Antibody Fv variants against a Dreissena polymorpha C1q domain-containing protein

The target was a C1q domain-containing protein from the zebra mussel, Dreissena polymorpha. Its site was a patch of strands and flanking loops that mixed aromatic and polar side chains.

Target sequence: MANLDHTVEVLHVNQRIEFNNVMLNTGGGYSSSGLFIAPVSGTYLFAFSIHMNRYQQIFTQLMINGNPVNSAITESFSNYGDTQGTAVSIAYVNAGWHVWVEMFHDQQTRIEGSYGGSSFCGTLLA

Starting Fv: VH: EVQLVESGAEVKKPGSSVKVSCKASGGDFRKYHISWVRQAPGQGLEWMGRILPGMRFPRYAQKFQGRVTITADESTSTAYMELSSLRSEDTAVYYCARDGSGRAGYALAYWGQGTTVTVSS VL: QSALTQPASVSGSLGQSVTISCTGTSSDIDDDSYVSWYQQHPGKAPNLMIYDSNRFPGVSNRFSGSKSGNTASLTISGLQAEDEADYYCSSYIGPSKYVFGGGTKLTVL

Predicted starting complex, target first:
Amino acid sequence: MANLDHTVEVLHVNQRIEFNNVMLNTGGGYSSSGLFIAPVSGTYLFAFSIHMNRYQQIFTQLMINGNPVNSAITESFSNYGDTQGTAVSIAYVNAGWHVWVEMFHDQQTRIEGSYGGSSFCGTLLA
Amino acid sequence: EVQLVESGAEVKKPGSSVKVSCKASGGDFRKYHISWVRQAPGQGLEWMGRILPGMRFPRYAQKFQGRVTITADESTSTAYMELSSLRSEDTAVYYCARDGSGRAGYALAYWGQGTTVTVSS
Amino acid sequence: QSALTQPASVSGSLGQSVTISCTGTSSDIDDDSYVSWYQQHPGKAPNLMIYDSNRFPGVSNRFSGSKSGNTASLTISGLQAEDEADYYCSSYIGPSKYVFGGGTKLTVL
């Protein structure tokens, strides 16, 4: 389980979101750089959430071994309209595969880091 | 160099539909919004909606909700705008426009040449 | 009807400066909205000049933009004959709301 501890400005297409505040890391597969490396092969559950406000729009994707698996859309339609987009995925992941969240489109955006609303988690199911 | 090339002029009868194409080149078609903007004769600019082609994710201005459909075909790098139930006040030049990169992503940086649609009986 | 108010016309002499205003309600222009400026010559598509107070690549430094409160401004210094055109402001205020001003005809005297 990791979240952001500050607002992050995302400037580039395919930029990895670095959920830097590591809260739980059983098995040691996650780093504060936003990268999860699966310690064992198995079926995993992953979830991520993106918090935004101030007219922002971002399309984010869960990446497993370089392939997009699922997407979240986070949009704010007002200057103080806080919104949160979430994606939940279940996938088989081989040991050593990389898992991360990245931005899809080429637009400068801001991801809010307050209140724990932008987070990443994962667990082995089987 | 980013270029947007639109389909040719159309003459339509009231009650029919029109579908305008916009072929994009120069850059990754999937990663930038394509907007549609119209301009009636002697009038200002009016944003109709947009799509992010790689996600096939359209958004529409409230005025056009229910009459406009915006689509994209990644294999041809072409966006489409279809306007139904045409009326004489829909006579206008229809532009496609692509967002800029990074900080310019909230602006319409590259424009097609415009497509004239005339609605008359 | 435009959501943003611009003067219908402005004029200035060669070499002088003009400023074009663009005013909205707080729901159309605020500190967090993205305001842009477009130049349109007769019979041509609009060209992006200013985005969020920055000049688009290739645009002369005679053009500048600013925003304060619910008003954005485009200033053109050192007026030249080719600056005679229609100018539109726009505001991005969310994924489904991109609004234009009514346009301003600039005449160079």

All structures and binding effects here were computed, and none has been tested by experiment. Binder residues carry H: or L: for the heavy or light chain, and target residues have no prefix. Numbering is sequential along each chain rather than by an antibody scheme. Each trial was built on and compared with the baseline, the best design at that point.

Trial 1 was H:G105→I + L:S33→T. The CDR-H3 glycine had grazed Q107, and the CDR-L1 serine had grazed Y55. Given these replacements, the binder was predicted to bind far worse. No reliable complex emerged. Isoleucine may have been too bulky for the glycine's place, but neither replacement was tested alone.

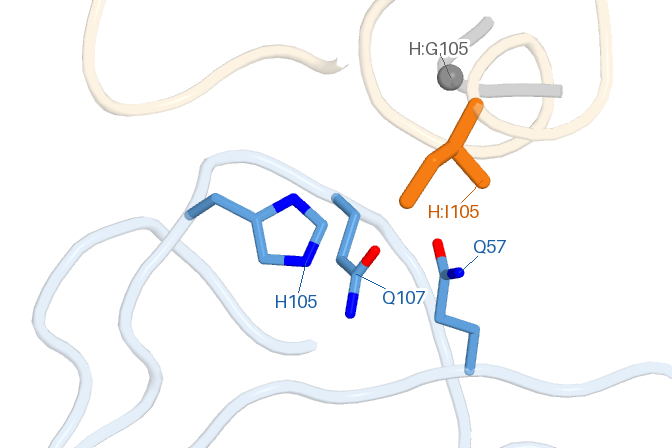
H:G105→I near Q57, H105 and Q107, with the old residue gray, the new one orange and target residues blue. In every panel, a dashed line is a polar contact in that particular model; a bond that most other predictions lack is treated as absent in the text.

Trial 2 altered CDR-H1 by H:H33→F, removing a histidine that hydrogen-bonded to Q57. The modelled grip tightened, and the variant became the baseline. Phenylalanine lay against Q57 and F59, while the hydrogen bond to Q107 passed from H:Y106 to the backbone of H:G105. A nonpolar ring probably suited the surface beside F59 better than a polar one.

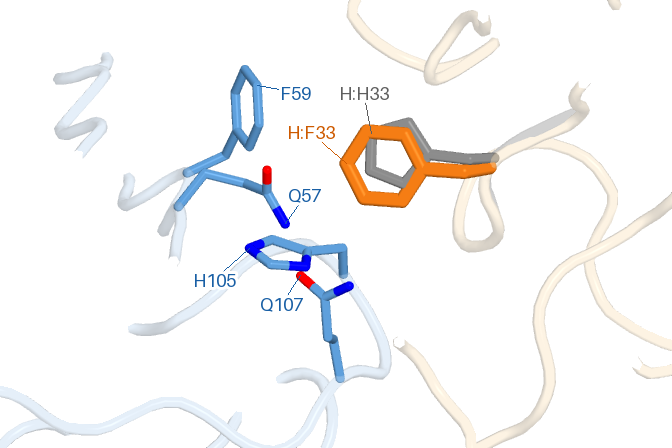
H:H33→F with Q57, F59, H105 and Q107.

Trial 3 was H:L52→M + H:Y106→S. The CDR-H2 leucine had nestled against F59, F104 and H105. The CDR-H3 tyrosine had rested on Q107 and Q108 and hydrogen-bonded to Q56 and the Q108 backbone. The predicted consequence for complex formation was a large loss. The binder could not be placed with confidence. Serine presumably lacked the tyrosine's reach, though methionine may have contributed.

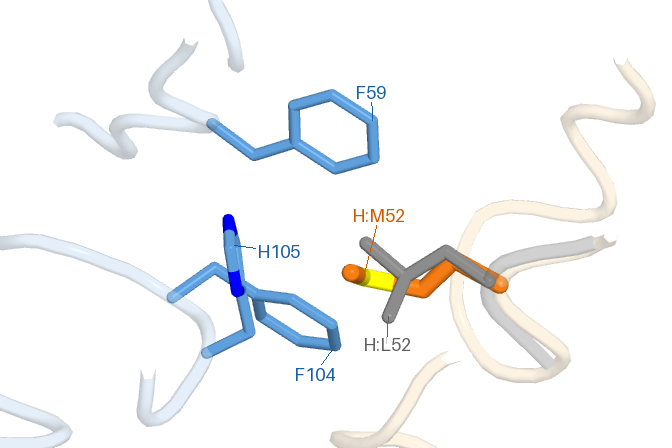
H:L52→M with F59, F104 and H105.

Trial 4 made the replacement H:F57→R in CDR-H2, where the ring had touched F59, I73 and E75. Predicted effect on the hold: looser. Arginine still met F59 and I73 and formed a salt bridge with E75, but H:M55 lost contact with Q61. With H:R59 already paired to E75 in the starting design, another charge may not have repaid the cost of shedding water and fixing a flexible side chain.

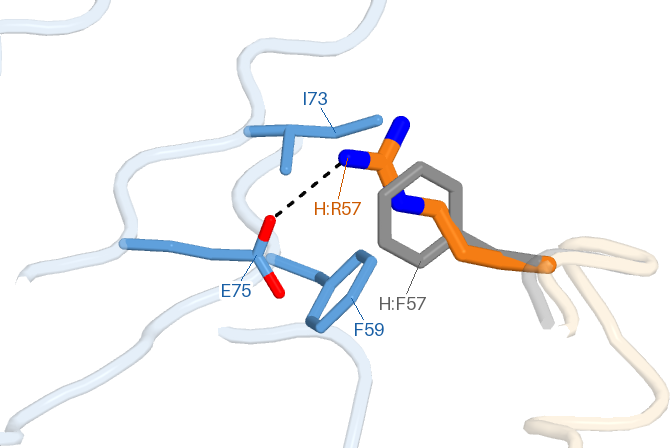
H:F57→R with F59, I73 and E75.

Trial 5 was H:Y106→Q, replacing the tyrosine that spanned Q56, Q107 and Q108. With glutamine there, the binder was expected to bind worse. The new residue kept only the packing against Q107, and L:Y34 lost its hydrogen bond to Q56. Polarity alone apparently could not substitute for a long, rigid ring tipped with a hydroxyl.

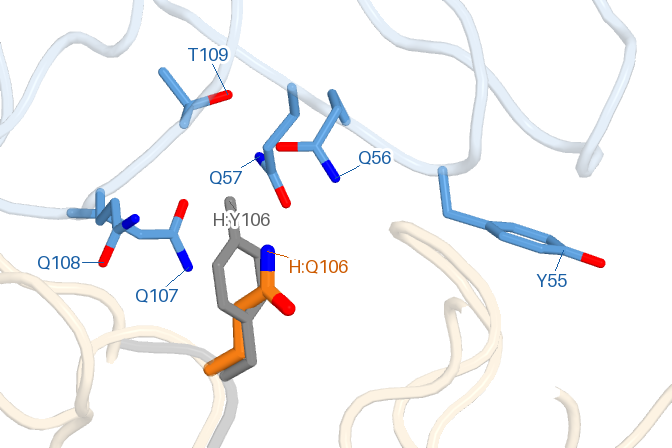
H:Y106→Q with Q56, Q107, Q108 and their neighbours.

Trial 6 altered the binder by H:L52→V + H:Y106→M, exchanging the leucine against F59, F104 and H105 and the tyrosine against Q56, Q107 and Q108. The computed grip loosened greatly, and the binding geometry was too uncertain to give contacts. Methionine could not supply the hydroxyl's hydrogen bonds and valine was shorter than leucine, so either could have mattered.

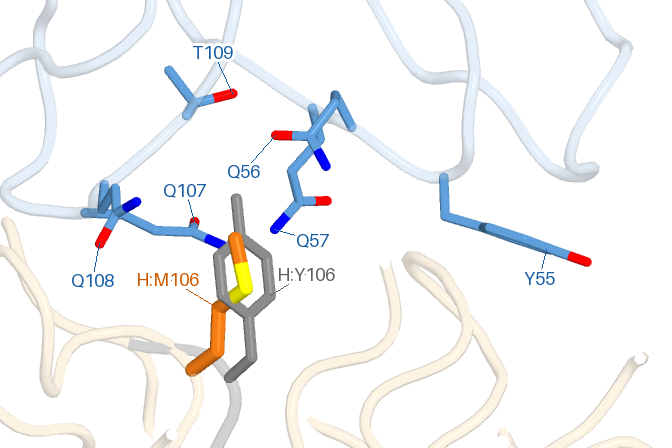
H:Y106→M with Q56, Q107, Q108 and their neighbours.

Trial 7 was H:F57→H + L:K97→R. The phenylalanine had contacted F59, I73 and E75, whereas the CDR-L3 lysine had no lasting partner on the target. The prediction for complex formation was a gain, and both replacements entered the baseline. Histidine lay against F59 only, L:R97 made no steady contact, and H:R59 now reached F77. A smaller, more polar ring may have suited the boundary between F59 and E75, but its effect could not be separated from the light-chain replacement.

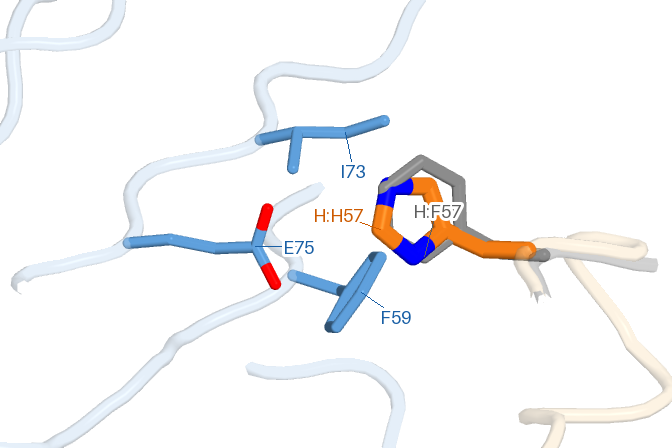
H:F57→H with F59, I73 and E75.

Trial 8 changed CDR-H1 by H:K31→H + H:F33→A. The lysine had lain along V13 and F104, with hydrogen bonds to N14 and the backbones of F104 and D106. The phenylalanine had covered Q57 and F59. Predicted effect on the hold: much looser. Histidine preserved all but the N14 bond, while alanine merely brushed H105. The H:R50 bond to Q57, the H:S101 bond to D106 and the H:R59 contact with F77 also disappeared. A gap left by the ring was a plausible cause, though not an isolated one.

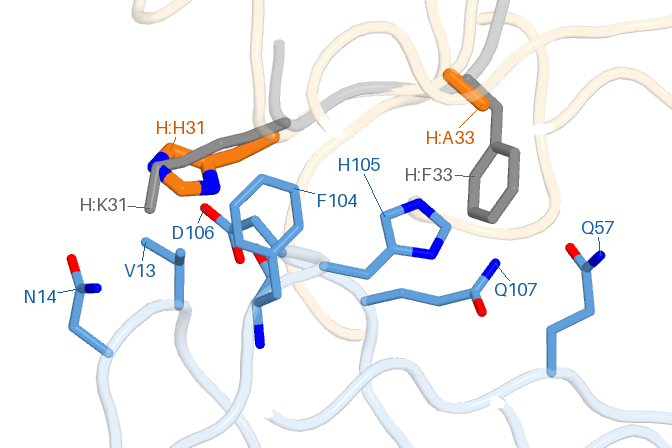
H:K31→H + H:F33→A with V13, N14, Q57, F104, H105 and D106.

Trial 9 was H:M55→Y + L:I93→V. The CDR-H2 methionine had fitted against F59, Q61 and F104, and the CDR-L3 isoleucine against Y55. Given this pair, the binder was predicted to bind far worse. Tyrosine kept F59 and F104 but traded Q61 for S71, and valine only skimmed Y55 and F77. Packing was lost between H:L52 and F104 and between L:D30 and Y55, as was the H:S101 bond to D106. The rigid ring may have displaced neighbours that flexible methionine accommodated, although valine's share was unresolved.

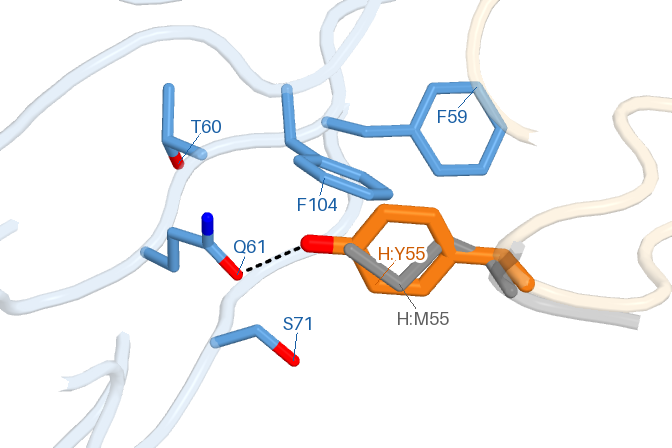
H:M55→Y with F59, Q61, S71 and F104.

Trial 10 altered CDR-H3 by H:D99→S, at an aspartate in marginal contact with Q107. The modelled grip tightened, and serine joined the baseline. It had no persistent target contact itself, but H:M55 gained S71 and H:H57 gained I73. Meanwhile H:Y106 lost packing against Q56 and Q108, and L:D32 against N79. These shifts did not clearly explain the gain. Removal of a partly buried charge was one possibility.

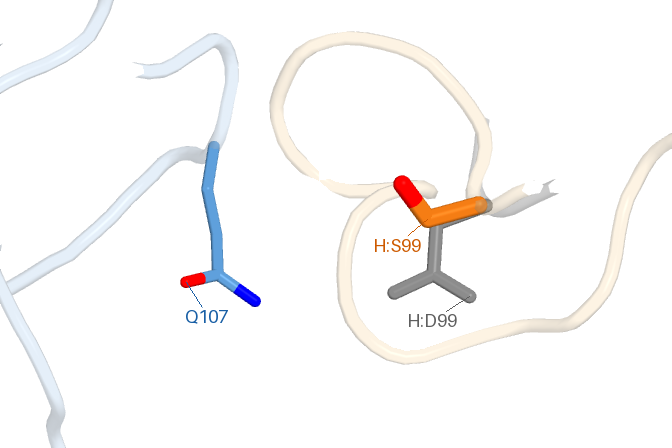
H:D99→S with Q107.

Trial 11 was H:F33→P + L:I93→V, replacing the ring on Q57 and F59 and the isoleucine on Y55. The computed consequence for complex formation was a loss. Valine still touched Y55, but proline had no stable contact. The H:R50 salt bridge to E75 and the H:G105 bond to Q107 vanished, and L:D32 exchanged its hydrogen bond to N79 for packing. As in trial 8, the missing ring seemed the likelier cause.

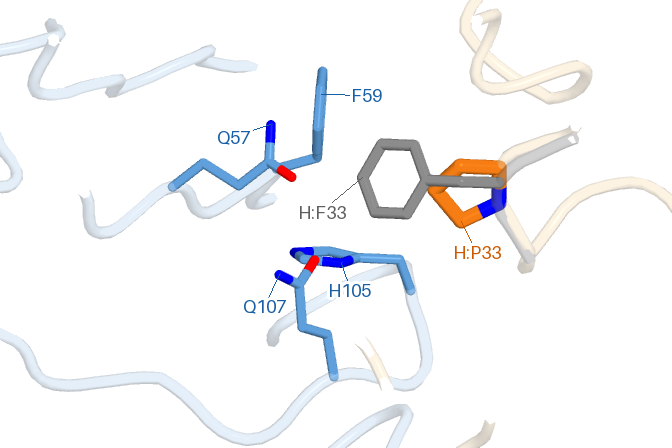
H:F33→P with Q57, F59, H105 and Q107.

Trial 12 changed CDR-L3 by L:I93→V + L:S96→T, at residues resting on Y55 and F77 respectively. Predicted effect on the hold: about the same, so the baseline stood. Each new residue kept its predecessor's partner, suggesting that these contacts tolerated a methyl group more or less.

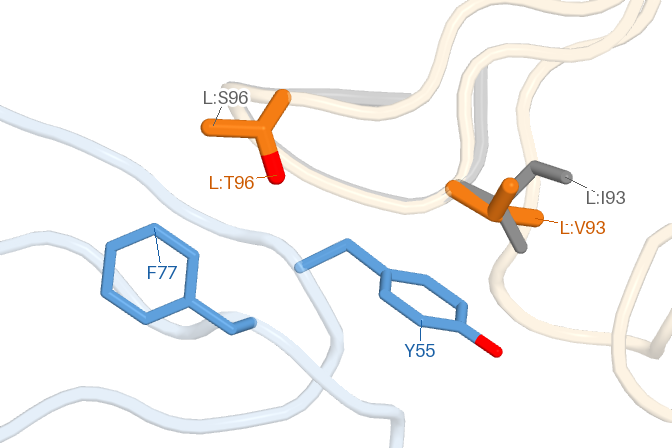
L:I93→V + L:S96→T with Y55 and F77.

Trial 13 was L:G94→N, at a CDR-L3 glycine that had lightly touched Y55 and S76. With asparagine, the binder was expected to bind worse. The new residue lay against F77 and hydrogen-bonded to its backbone, H:F33 reached H105, and H:H57 bonded to E75. However, H:K31 lost V13 and its bond to the F104 backbone, and L:D30 lost its bond to Y55. Making room for the side chain may have shifted the Fv at the expense of more useful contacts.

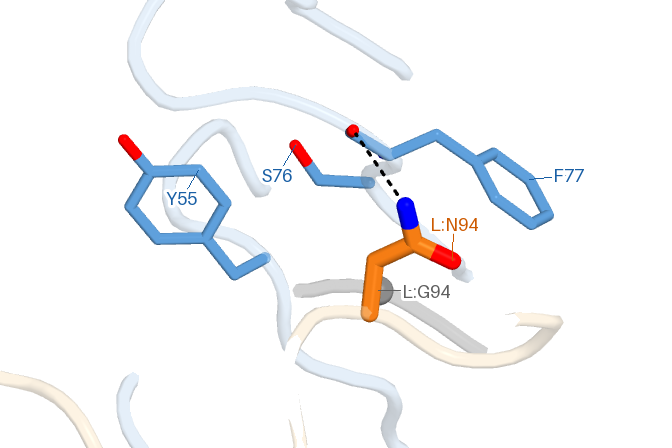
L:G94→N with Y55, S76 and F77.

Trial 14 altered the binder by L:S96→T alone, at the serine beside F77. The modelled grip stayed much as it was, and serine was retained. Threonine made the same contact. Together with trial 12, this implied that L:I93→V was roughly neutral on this baseline. That pointed to the heavy-chain replacement in trial 11 and, less directly, in trial 9.

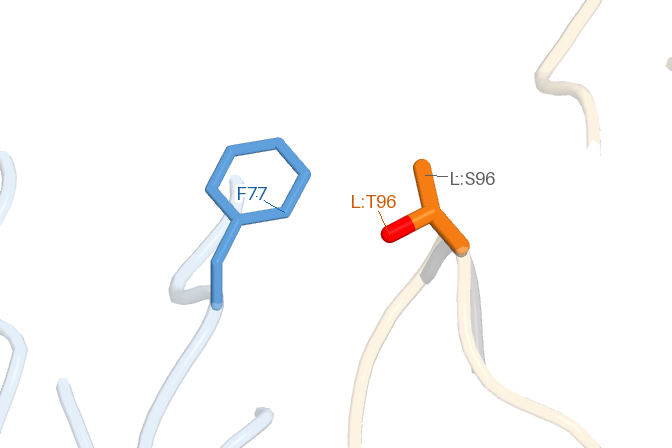
L:S96→T with F77.

Trial 15 was H:R30→A, shortening a CDR-H1 arginine that had only grazed F104. The prediction for complex formation was essentially no difference, and the baseline was kept. Alanine grazed F104 too, so the long charged side chain probably added little.

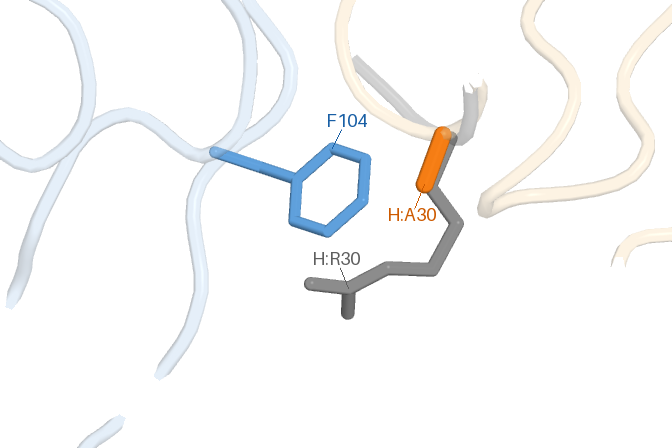
H:R30→A with F104.

Trial 16 made the replacement H:K31→R, at the lysine engaging V13, N14, F104 and D106. Predicted effect on the hold: neither clearly tighter nor looser, so lysine stayed. Arginine preserved the packing and backbone bonds but not the bond to N14, and L:D32 lost its bond to N79. Those lost bonds were apparently dispensable or compensated.

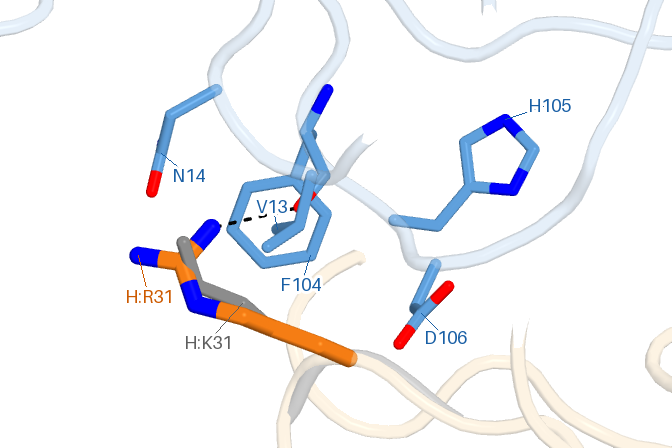
H:K31→R with V13, N14, F104 and D106.

Trial 17 repeated H:Y106→Q on the newer baseline, where tyrosine lay on Q107 and bonded to Q56 and the Q108 backbone. Given glutamine, this binder was predicted to bind far worse. Again only the Q107 contact remained at that position. H:F33 also lost Q57, H:R50 its salt bridge to E75, and L:D30 its bond to Y55. The tyrosine seemed to help seat both chains.

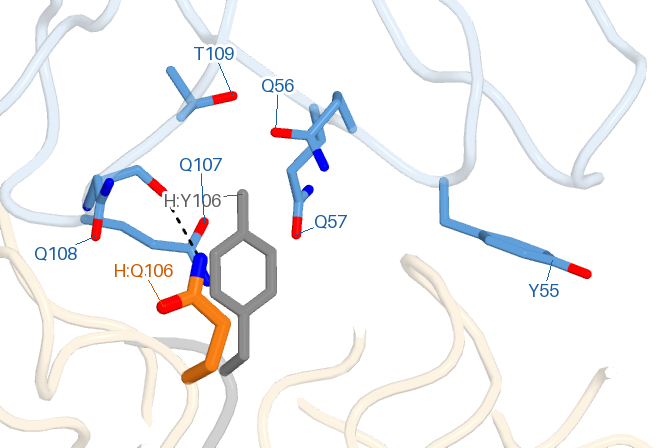
H:Y106→Q with Y55, Q56, Q57, Q107 and Q108.

The best design overall was that of trial 10, carrying H:H33→F + H:F57→H + H:D99→S + L:K97→R. It was predicted to bind far better than the start, and its interface was modelled with confidence.

Final Fv: VH: EVQLVESGAEVKKPGSSVKVSCKASGGDFRKYFISWVRQAPGQGLEWMGRILPGMRHPRYAQKFQGRVTITADESTSTAYMELSSLRSEDTAVYYCARSGSGRAGYALAYWGQGTTVTVSS VL: QSALTQPASVSGSLGQSVTISCTGTSSDIDDDSYVSWYQQHPGKAPNLMIYDSNRFPGVSNRFSGSKSGNTASLTISGLQAEDEADYYCSSYIGPSRYVFGGGTKLTVL

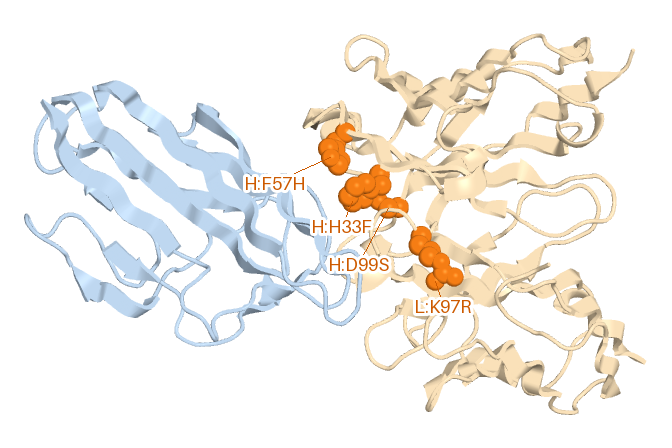
The final complex, with the target pale blue, the binder pale orange and side chains that differ from the start as orange spheres.

The predictions favored a binder that covered F59 and F104 with well-fitted, largely nonpolar side chains: phenylalanine at H:33, leucine at H:52 and methionine at H:55, though the last two were varied only in paired replacements. At H:57 they favored a ring over arginine, with histidine doing best in the company of L:R97. In CDR-H3 they favored tyrosine at H:106, linking Q56 to Q107 and Q108, and small, neutral serine over aspartate at H:99. Around this core, the best model paired H:R50 and H:R59 with E75, set H:K31 against V13 and F104, and met Y55 and F77 with light-chain loops.

Alanine at H:30, arginine at H:31, valine at L:93 and threonine at L:96 appeared tolerated. The predictions disfavored removing the ring at H:106 or H:33 and putting asparagine in place of L:G94. Less certainly, they disfavored added bulk at H:55 or H:105. An extra salt bridge or hydrogen bond did not ensure better predicted binding when contacts elsewhere gave way.